User: The target is the general stress protein from Planctomycetota bacterium.

Target sequence: MTDTKDQQAIDQLPDLIRDLPVAMLVTCTPQGTLRGRPMVNINTHFQGDLWFLTHEDDPKVAEVRENPQVNVSFASANDRRYVSVSGKASVVQDHNRVALLWTDACEKWFPGGRQDPKLALLHIEVEYAEYWDEQTGVMTELSGLVKQVFQGEAEEQSAVEHEKLDLQKTK

Starting minibinder: RRRRRRLELSTEELLEEYYKIQKEFTKAQRAVVSRARKTKNKEEIKIGKTILAILNKADKDTEEIFLDILRAQ

Predicted complex (target, then binder):
Amino acid sequence: MTDTKDQQAIDQLPDLIRDLPVAMLVTCTPQGTLRGRPMVNINTHFQGDLWFLTHEDDPKVAEVRENPQVNVSFASANDRRYVSVSGKASVVQDHNRVALLWTDACEKWFPGGRQDPKLALLHIEVEYAEYWDEQTGVMTELSGLVKQVFQGEAEEQSAVEHEKLDLQKTK
Amino acid sequence: RRRRRRLELSTEELLEEYYKIQKEFTKAQRAVVSRARKTKNKEEIKIGKTILAILNKADKDTEEIFLDILRAQ
């Protein structure tokens, strides 16, 4: 049973995130309400964190700067599988990373192109992740597995300098 | 004659190479995941998770290397 659950976790989170064109991002408003909106999914290589394109003057950027707690949902009604990711978002203004993460899907959402000076990124560090498979009725809390599989928990490396430097530079 | 110009790939060429590399990482990651789904052997699952962790780390490091190269442009 443990092996089957591990197989499902390994198989399903990255594949589900990779193949969905849109995610729902929820932010906290200053009034204490939650606001959700669709975001073009550029996370074709889920690596334990999430990235989204936005314009720097969008209201959600101000919301994130004031309260970084967010939720991101991925849902495949066709596959009857769902992911909920909660974590902290930060705003990253890095046009080189925009270019690396840019996909053809972004053209419809951002017609000014990848060199649009208003582009910014939201970077979300995953704190909690939950996976749901409607066909099996299984809900699995995946936060530990995300860290183990995508952050190299089995043998600790000096990833601190990598993550710390990137977060400090992007902020 | 500007040797540095000839040695540097354009931004578009760098992005195209990065995208090709990303496709190969995805292919390898999917293969490991697919094998792990087909087995109930605990040691094979553990090996698969270890290989996937190595691939994911290399994938992330490659993205950061390309980011550094782009920043140097």

Expert: All structures and binding effects here are predicted by computation, not measured experimentally.

User: Round 1 is L15K+K57R. Binder Leu15 rests on target Ala99 and Leu100, and Lys57 grazes target Gln157. What happens?

Expert: The pair is predicted to impair binding and is dropped. The binder shifts, and its Lys15 hydrogen-bonds to the target's Trp102 backbone but leaves Ala99 and sits near Arg114, which may repel it.

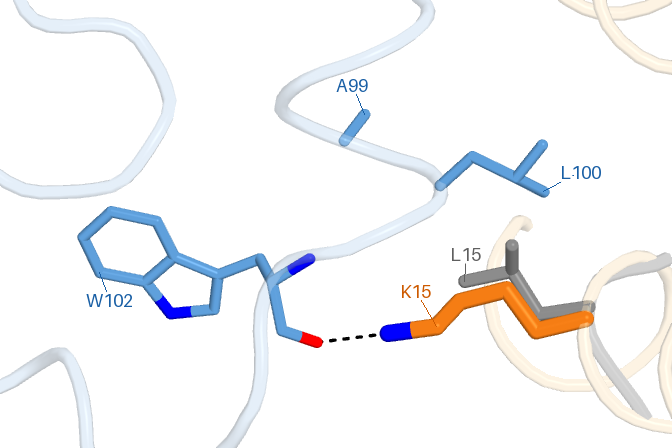
L15K beside target Ala99, Leu100 and Trp102, with the old side chain gray, the new orange and target residues blue. Only one of the repeated predictions is pictured each time, with dashes for its possible hydrogen bonds; only those that persist from model to model count as bonds in the text.

User: What about A36S+E63V? Ala36 makes a backbone hydrogen bond to target Gln7, and Glu63 pairs with target Arg97.

Expert: This underperforms badly in silico. No reliable binding position emerges, perhaps because valine cannot complement arginine's charge.

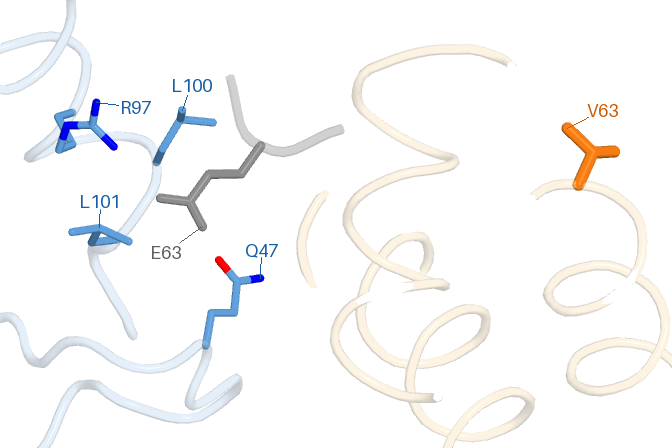
E63V near target Arg97 and Leu100.

User: And K38E+A53V? Lys38 has no lasting partner, while Ala53 brushes target Gln148 and Val149.

Expert: The changes are predicted to be tolerated, without clear gain, so the start remains the running best. Val53 settles against target Val149, apparently adding little.

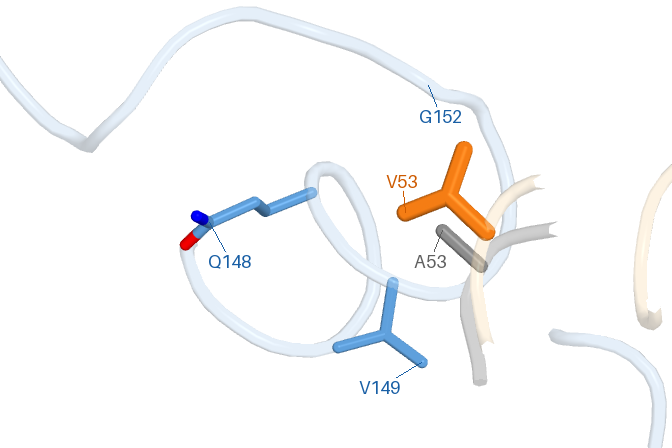
A53V beside target Gln148 and Val149.

User: E12I+R30N+L52A replaces Glu12 and Arg30, salt-bridged to target Arg114 and Asp19 respectively, and Leu52, which touches target Val149.

Expert: This variant is less likely to bind, by the model. Its placement is uncertain; losing two charge pairs could contribute.

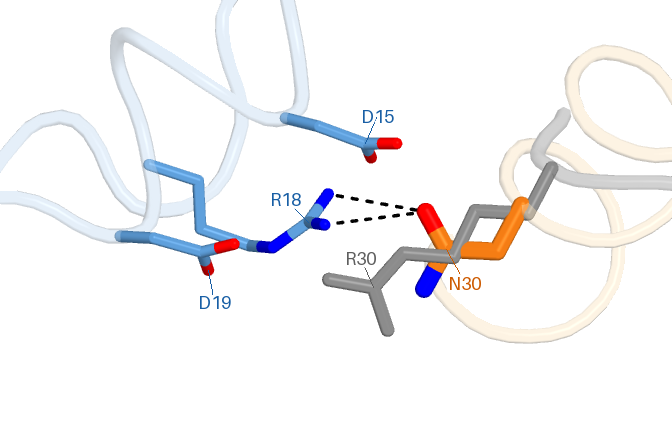
R30N near target Asp15, Arg18 and Asp19.

User: How does Q22A+R37L fare? Gln22 hydrogen-bonds to target His45, and Arg37 forms a salt bridge with target Asp11.

Expert: It is predicted to be severely damaging. No convincing complex appears, plausibly because neither nonpolar replacement can make those polar interactions.

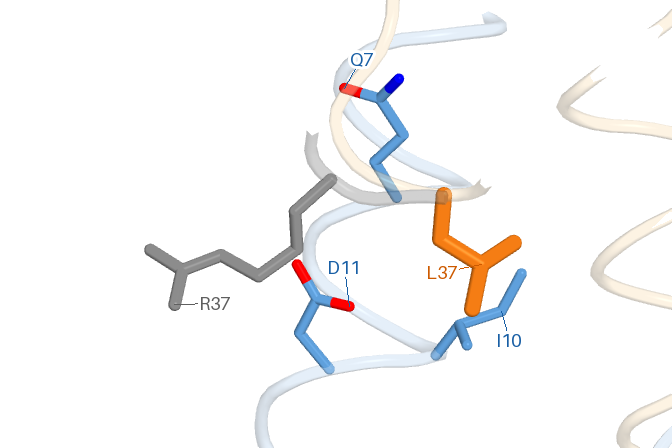
R37L beside target Gln7, Ile10 and Asp11.

User: L15M+A53P revisits Leu15, on target Ala99 and Leu100, and Ala53, beside target Gln148 and Val149.

Expert: The combination is computed to be highly unfavorable, with no dependable placement. Proline probably disrupts the binder's second helix, though methionine may contribute.

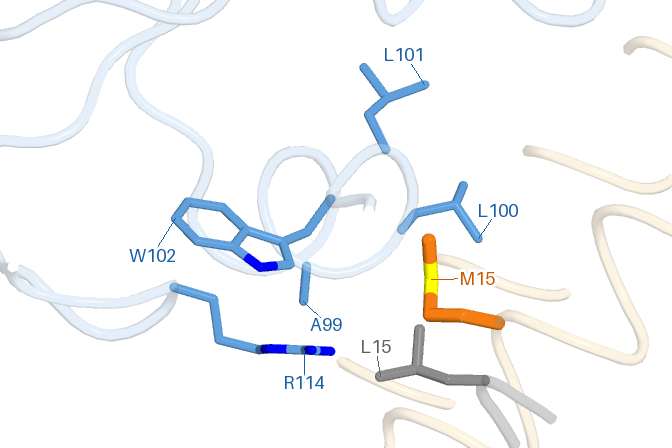
L15M near target Ala99 and Leu100.

User: In K38Q+L67T, Lys38 lacks steady contacts, while Leu67 nestles against target Asn96, Arg97 and Leu100.

Expert: Binding is predicted to be greatly impaired, and the model cannot place the binder confidently. Smaller, polar threonine likely covers that patch poorly.

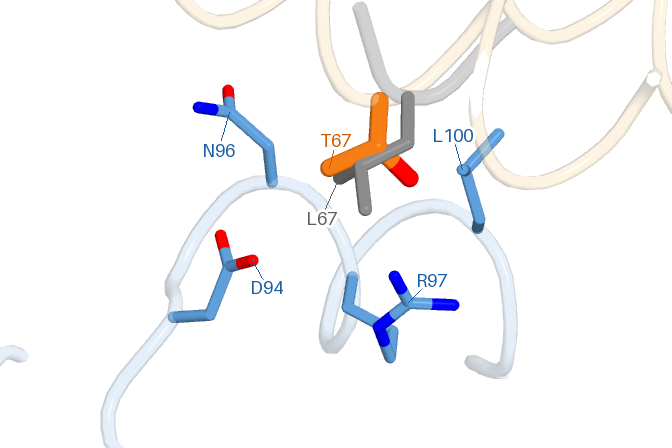
L67T facing target Asn96, Arg97 and Leu100.

User: Next is Q22K+N56R. Gln22 hydrogen-bonds to target His45; Asn56 bonds to the target's Val149 backbone and touches Phe150.

Expert: This outperforms the start in silico and becomes the running best. The binder repositions, with Lys22 hydrogen-bonding to target Thr44. Arg56 lies against target Pro14, pairs with Asp15 and makes backbone-mediated hydrogen bonds with Asp11 and Gln47. Its reach and charge may suit this acidic stretch, although neither change is tested alone.

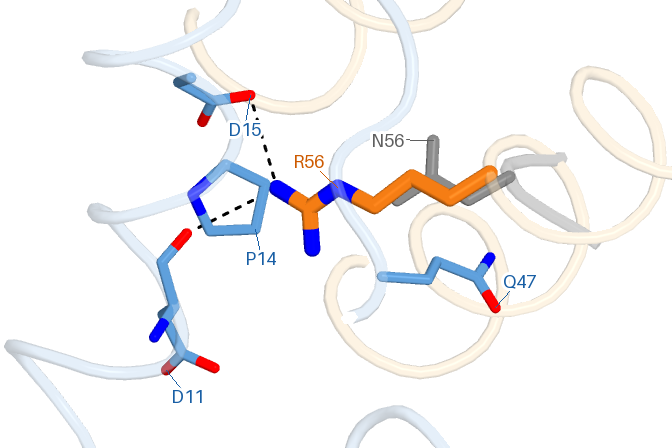
N56R among target Asp11, Pro14, Asp15 and Gln47.

User: What of L15M+Y18T? Leu15 now touches target Ala99, and Tyr18 leans on target Leu100.

Expert: The model makes this far less likely to bind and finds no trustworthy arrangement. Losing the ring may uncover target Leu100, but methionine's share remains unresolved.

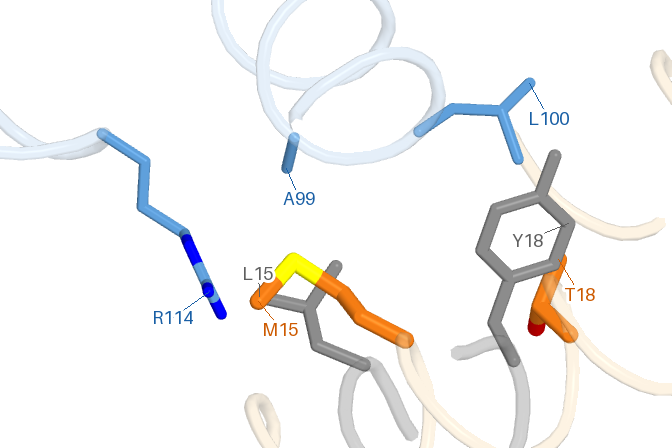
L15M+Y18T near target Ala99 and Leu100.

User: R56Y+K60H replaces Arg56, paired with target Asp15, and Lys60, which touches target His45 and Gln47 and pairs with Asp49.

Expert: Together they are predicted to improve binding and are carried forward. Tyr56 contacts target Pro14, Asp15, Arg18 and His45, hydrogen-bonding to Asp15, while His60 stays against target His45 and Gln47. Ring packing seemingly outweighs two lost salt bridges.

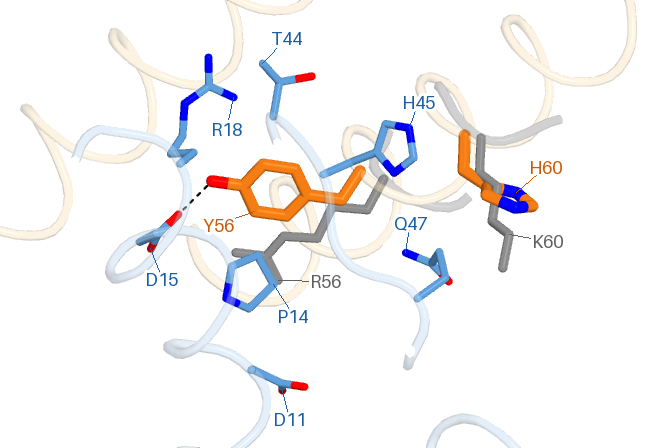
R56Y+K60H among target Pro14, Asp15, His45 and Gln47.

User: And E64D+L67F? Glu64 pairs with target Arg97, and Leu67 covers target Asn96, Arg97 and Leu100.

Expert: These are computed to be strongly unfavorable. Asp64 keeps the bridge and Phe67 adds target Asp94, although Tyr56 loses packing against target Asp15. The contacts don't explain so large a drop.

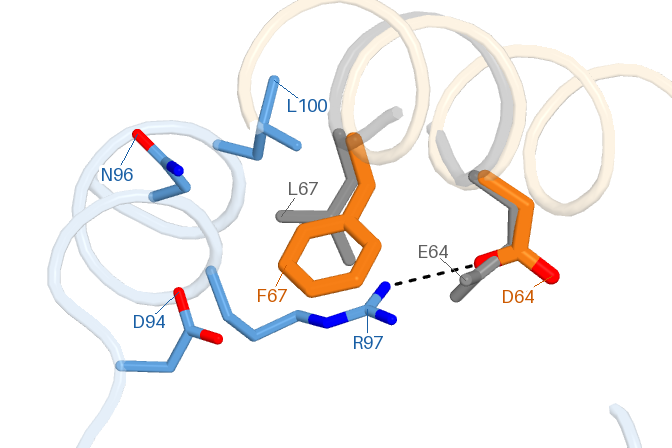
E64D+L67F beside target Asp94, Arg97 and Leu100.

User: In L15V+Y19H+Q29H, Leu15 touches target Ala99, Tyr19 hydrogen-bonds to that residue's backbone, and Gln29 bonds to target Arg18.

Expert: The trio underperforms in silico. Val15 and His19 retain target Ala99 as the binder moves, but His29 only skims target Arg18. That lost hydrogen bond may matter.

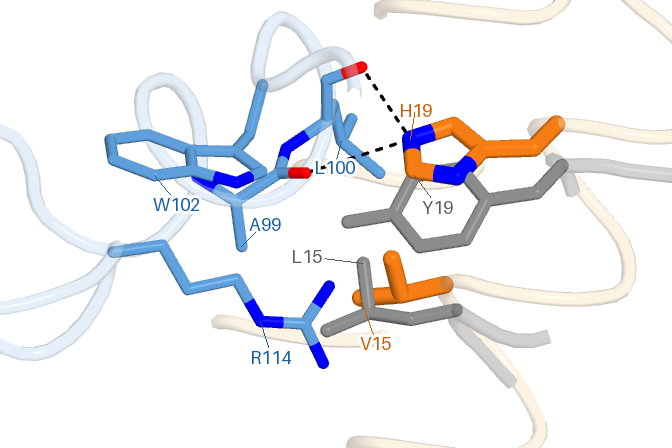
L15V+Y19H near target Ala99 and Leu100.

User: How about K49F+L52I? Lys49 rests on target Gln12, and Leu52 just reaches target Asp15.

Expert: The predicted effect is very damaging. Neither replacement holds a contact, and Tyr56 loses target Asp15, suggesting the cost comes through an accompanying shift of the binder.

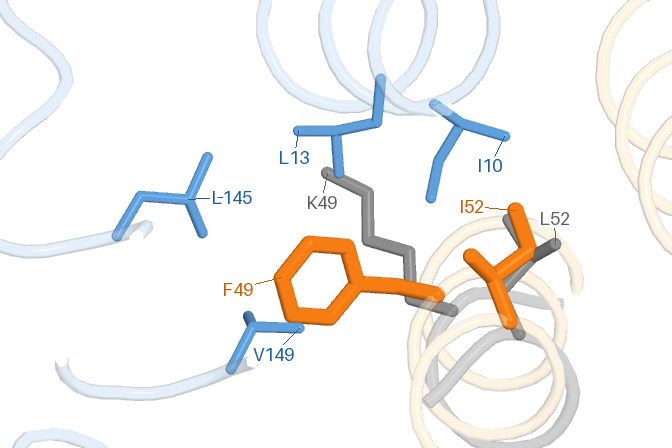
K49F+L52I with target Ile10, Leu13 and Val149.

User: H60Y+E63K alters His60, against target His45 and Gln47, and Glu63, which engages target His45, Arg97 and Leu100.

Expert: Binding becomes less likely, by the model. Both positions lose target His45, and Lys63 brings positive charge near target Arg97, probably turning attraction into repulsion.

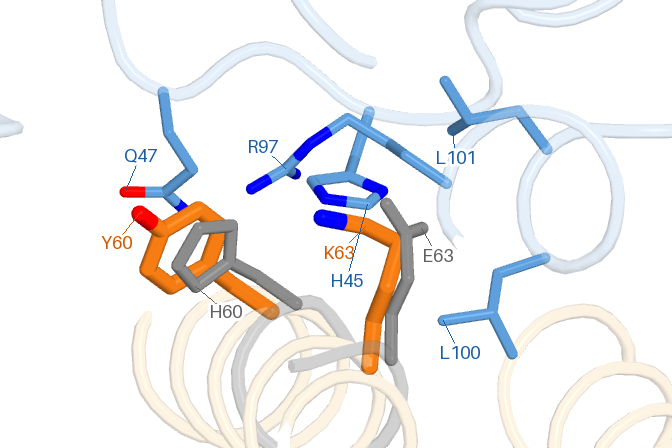
H60Y+E63K near target His45, Gln47 and Arg97.

User: E63K+F66L makes the same Glu63 change and also replaces Phe66, which sits on target Leu100.

Expert: This underperforms the running best by a wide margin in silico. Both new residues touch target Leu100, but the binder shifts and position 63 loses its salt bridge, again a plausible cause.

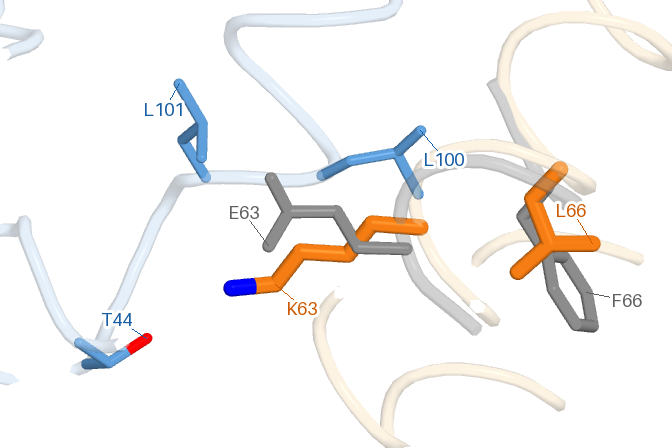
E63K+F66L with target Thr44, Leu100 and Leu101.

User: What about T26D+K49R+D59E? Thr26 hydrogen-bonds to target Arg18, Lys49 touches target Gln12, and Asp59 meets target His45.

Expert: The set is predicted to be advantageous and becomes the running best. With the binder repositioned, Asp26 forms a salt bridge with target Arg18, while Arg49 and Glu59 make only glancing contacts. The new charge pair is a likely contributor, though it is not isolated.

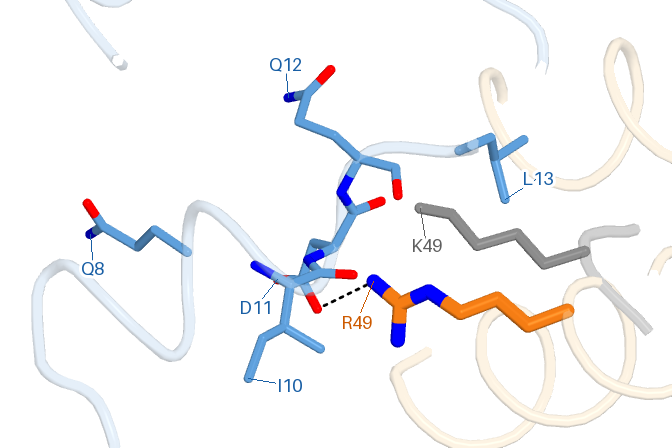
K49R near target Asp11 and Gln12.

User: Which design is best overall?

Expert: The one carrying Q22K+T26D+K49R+N56Y+D59E+K60H, which far outperforms the start in silico and has a confidently predicted interface.

Its sequence: RRRRRRLELSTEELLEEYYKIKKEFDKAQRAVVSRARKTKNKEEIKIGRTILAILYKAEHDTEEIFLDILRAQ

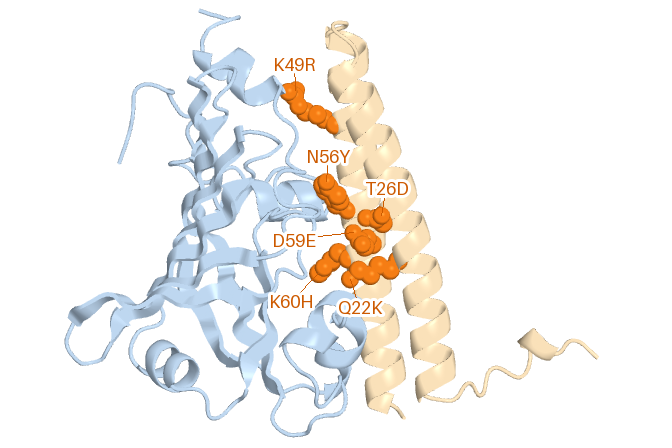
The final complex, with the target pale blue, the binder pale orange and changed side chains as orange spheres.

User: What does this target want from a binder?

Expert: The predictions favor hydrophobic cover around target Ala99 and Leu100, supplied by binder Leu15, Tyr18, Phe66, Leu67 and Leu70. Complementary charges surround it: Glu63 and Glu64 for target Arg97, Glu12 for target Arg114, and Arg71 for target Asp94.

On the neighboring patch, they favor an aromatic ring at binder position 56, against target Pro14, His45 and Gln47. Target Arg18 takes an acid at binder position 26 and a hydrogen-bonding glutamine at 29, while binder Arg30 pairs with target Asp19.

They argue against losing the acid at binder position 63, placing lysine near target Arg114, or putting proline inside the second helix. Every variant replacing binder Leu15, Tyr18, Leu52, Phe66 or Leu67 also underperforms in silico, even with similar side chains. Because all changes come in groups, these preferences for single positions remain inferences.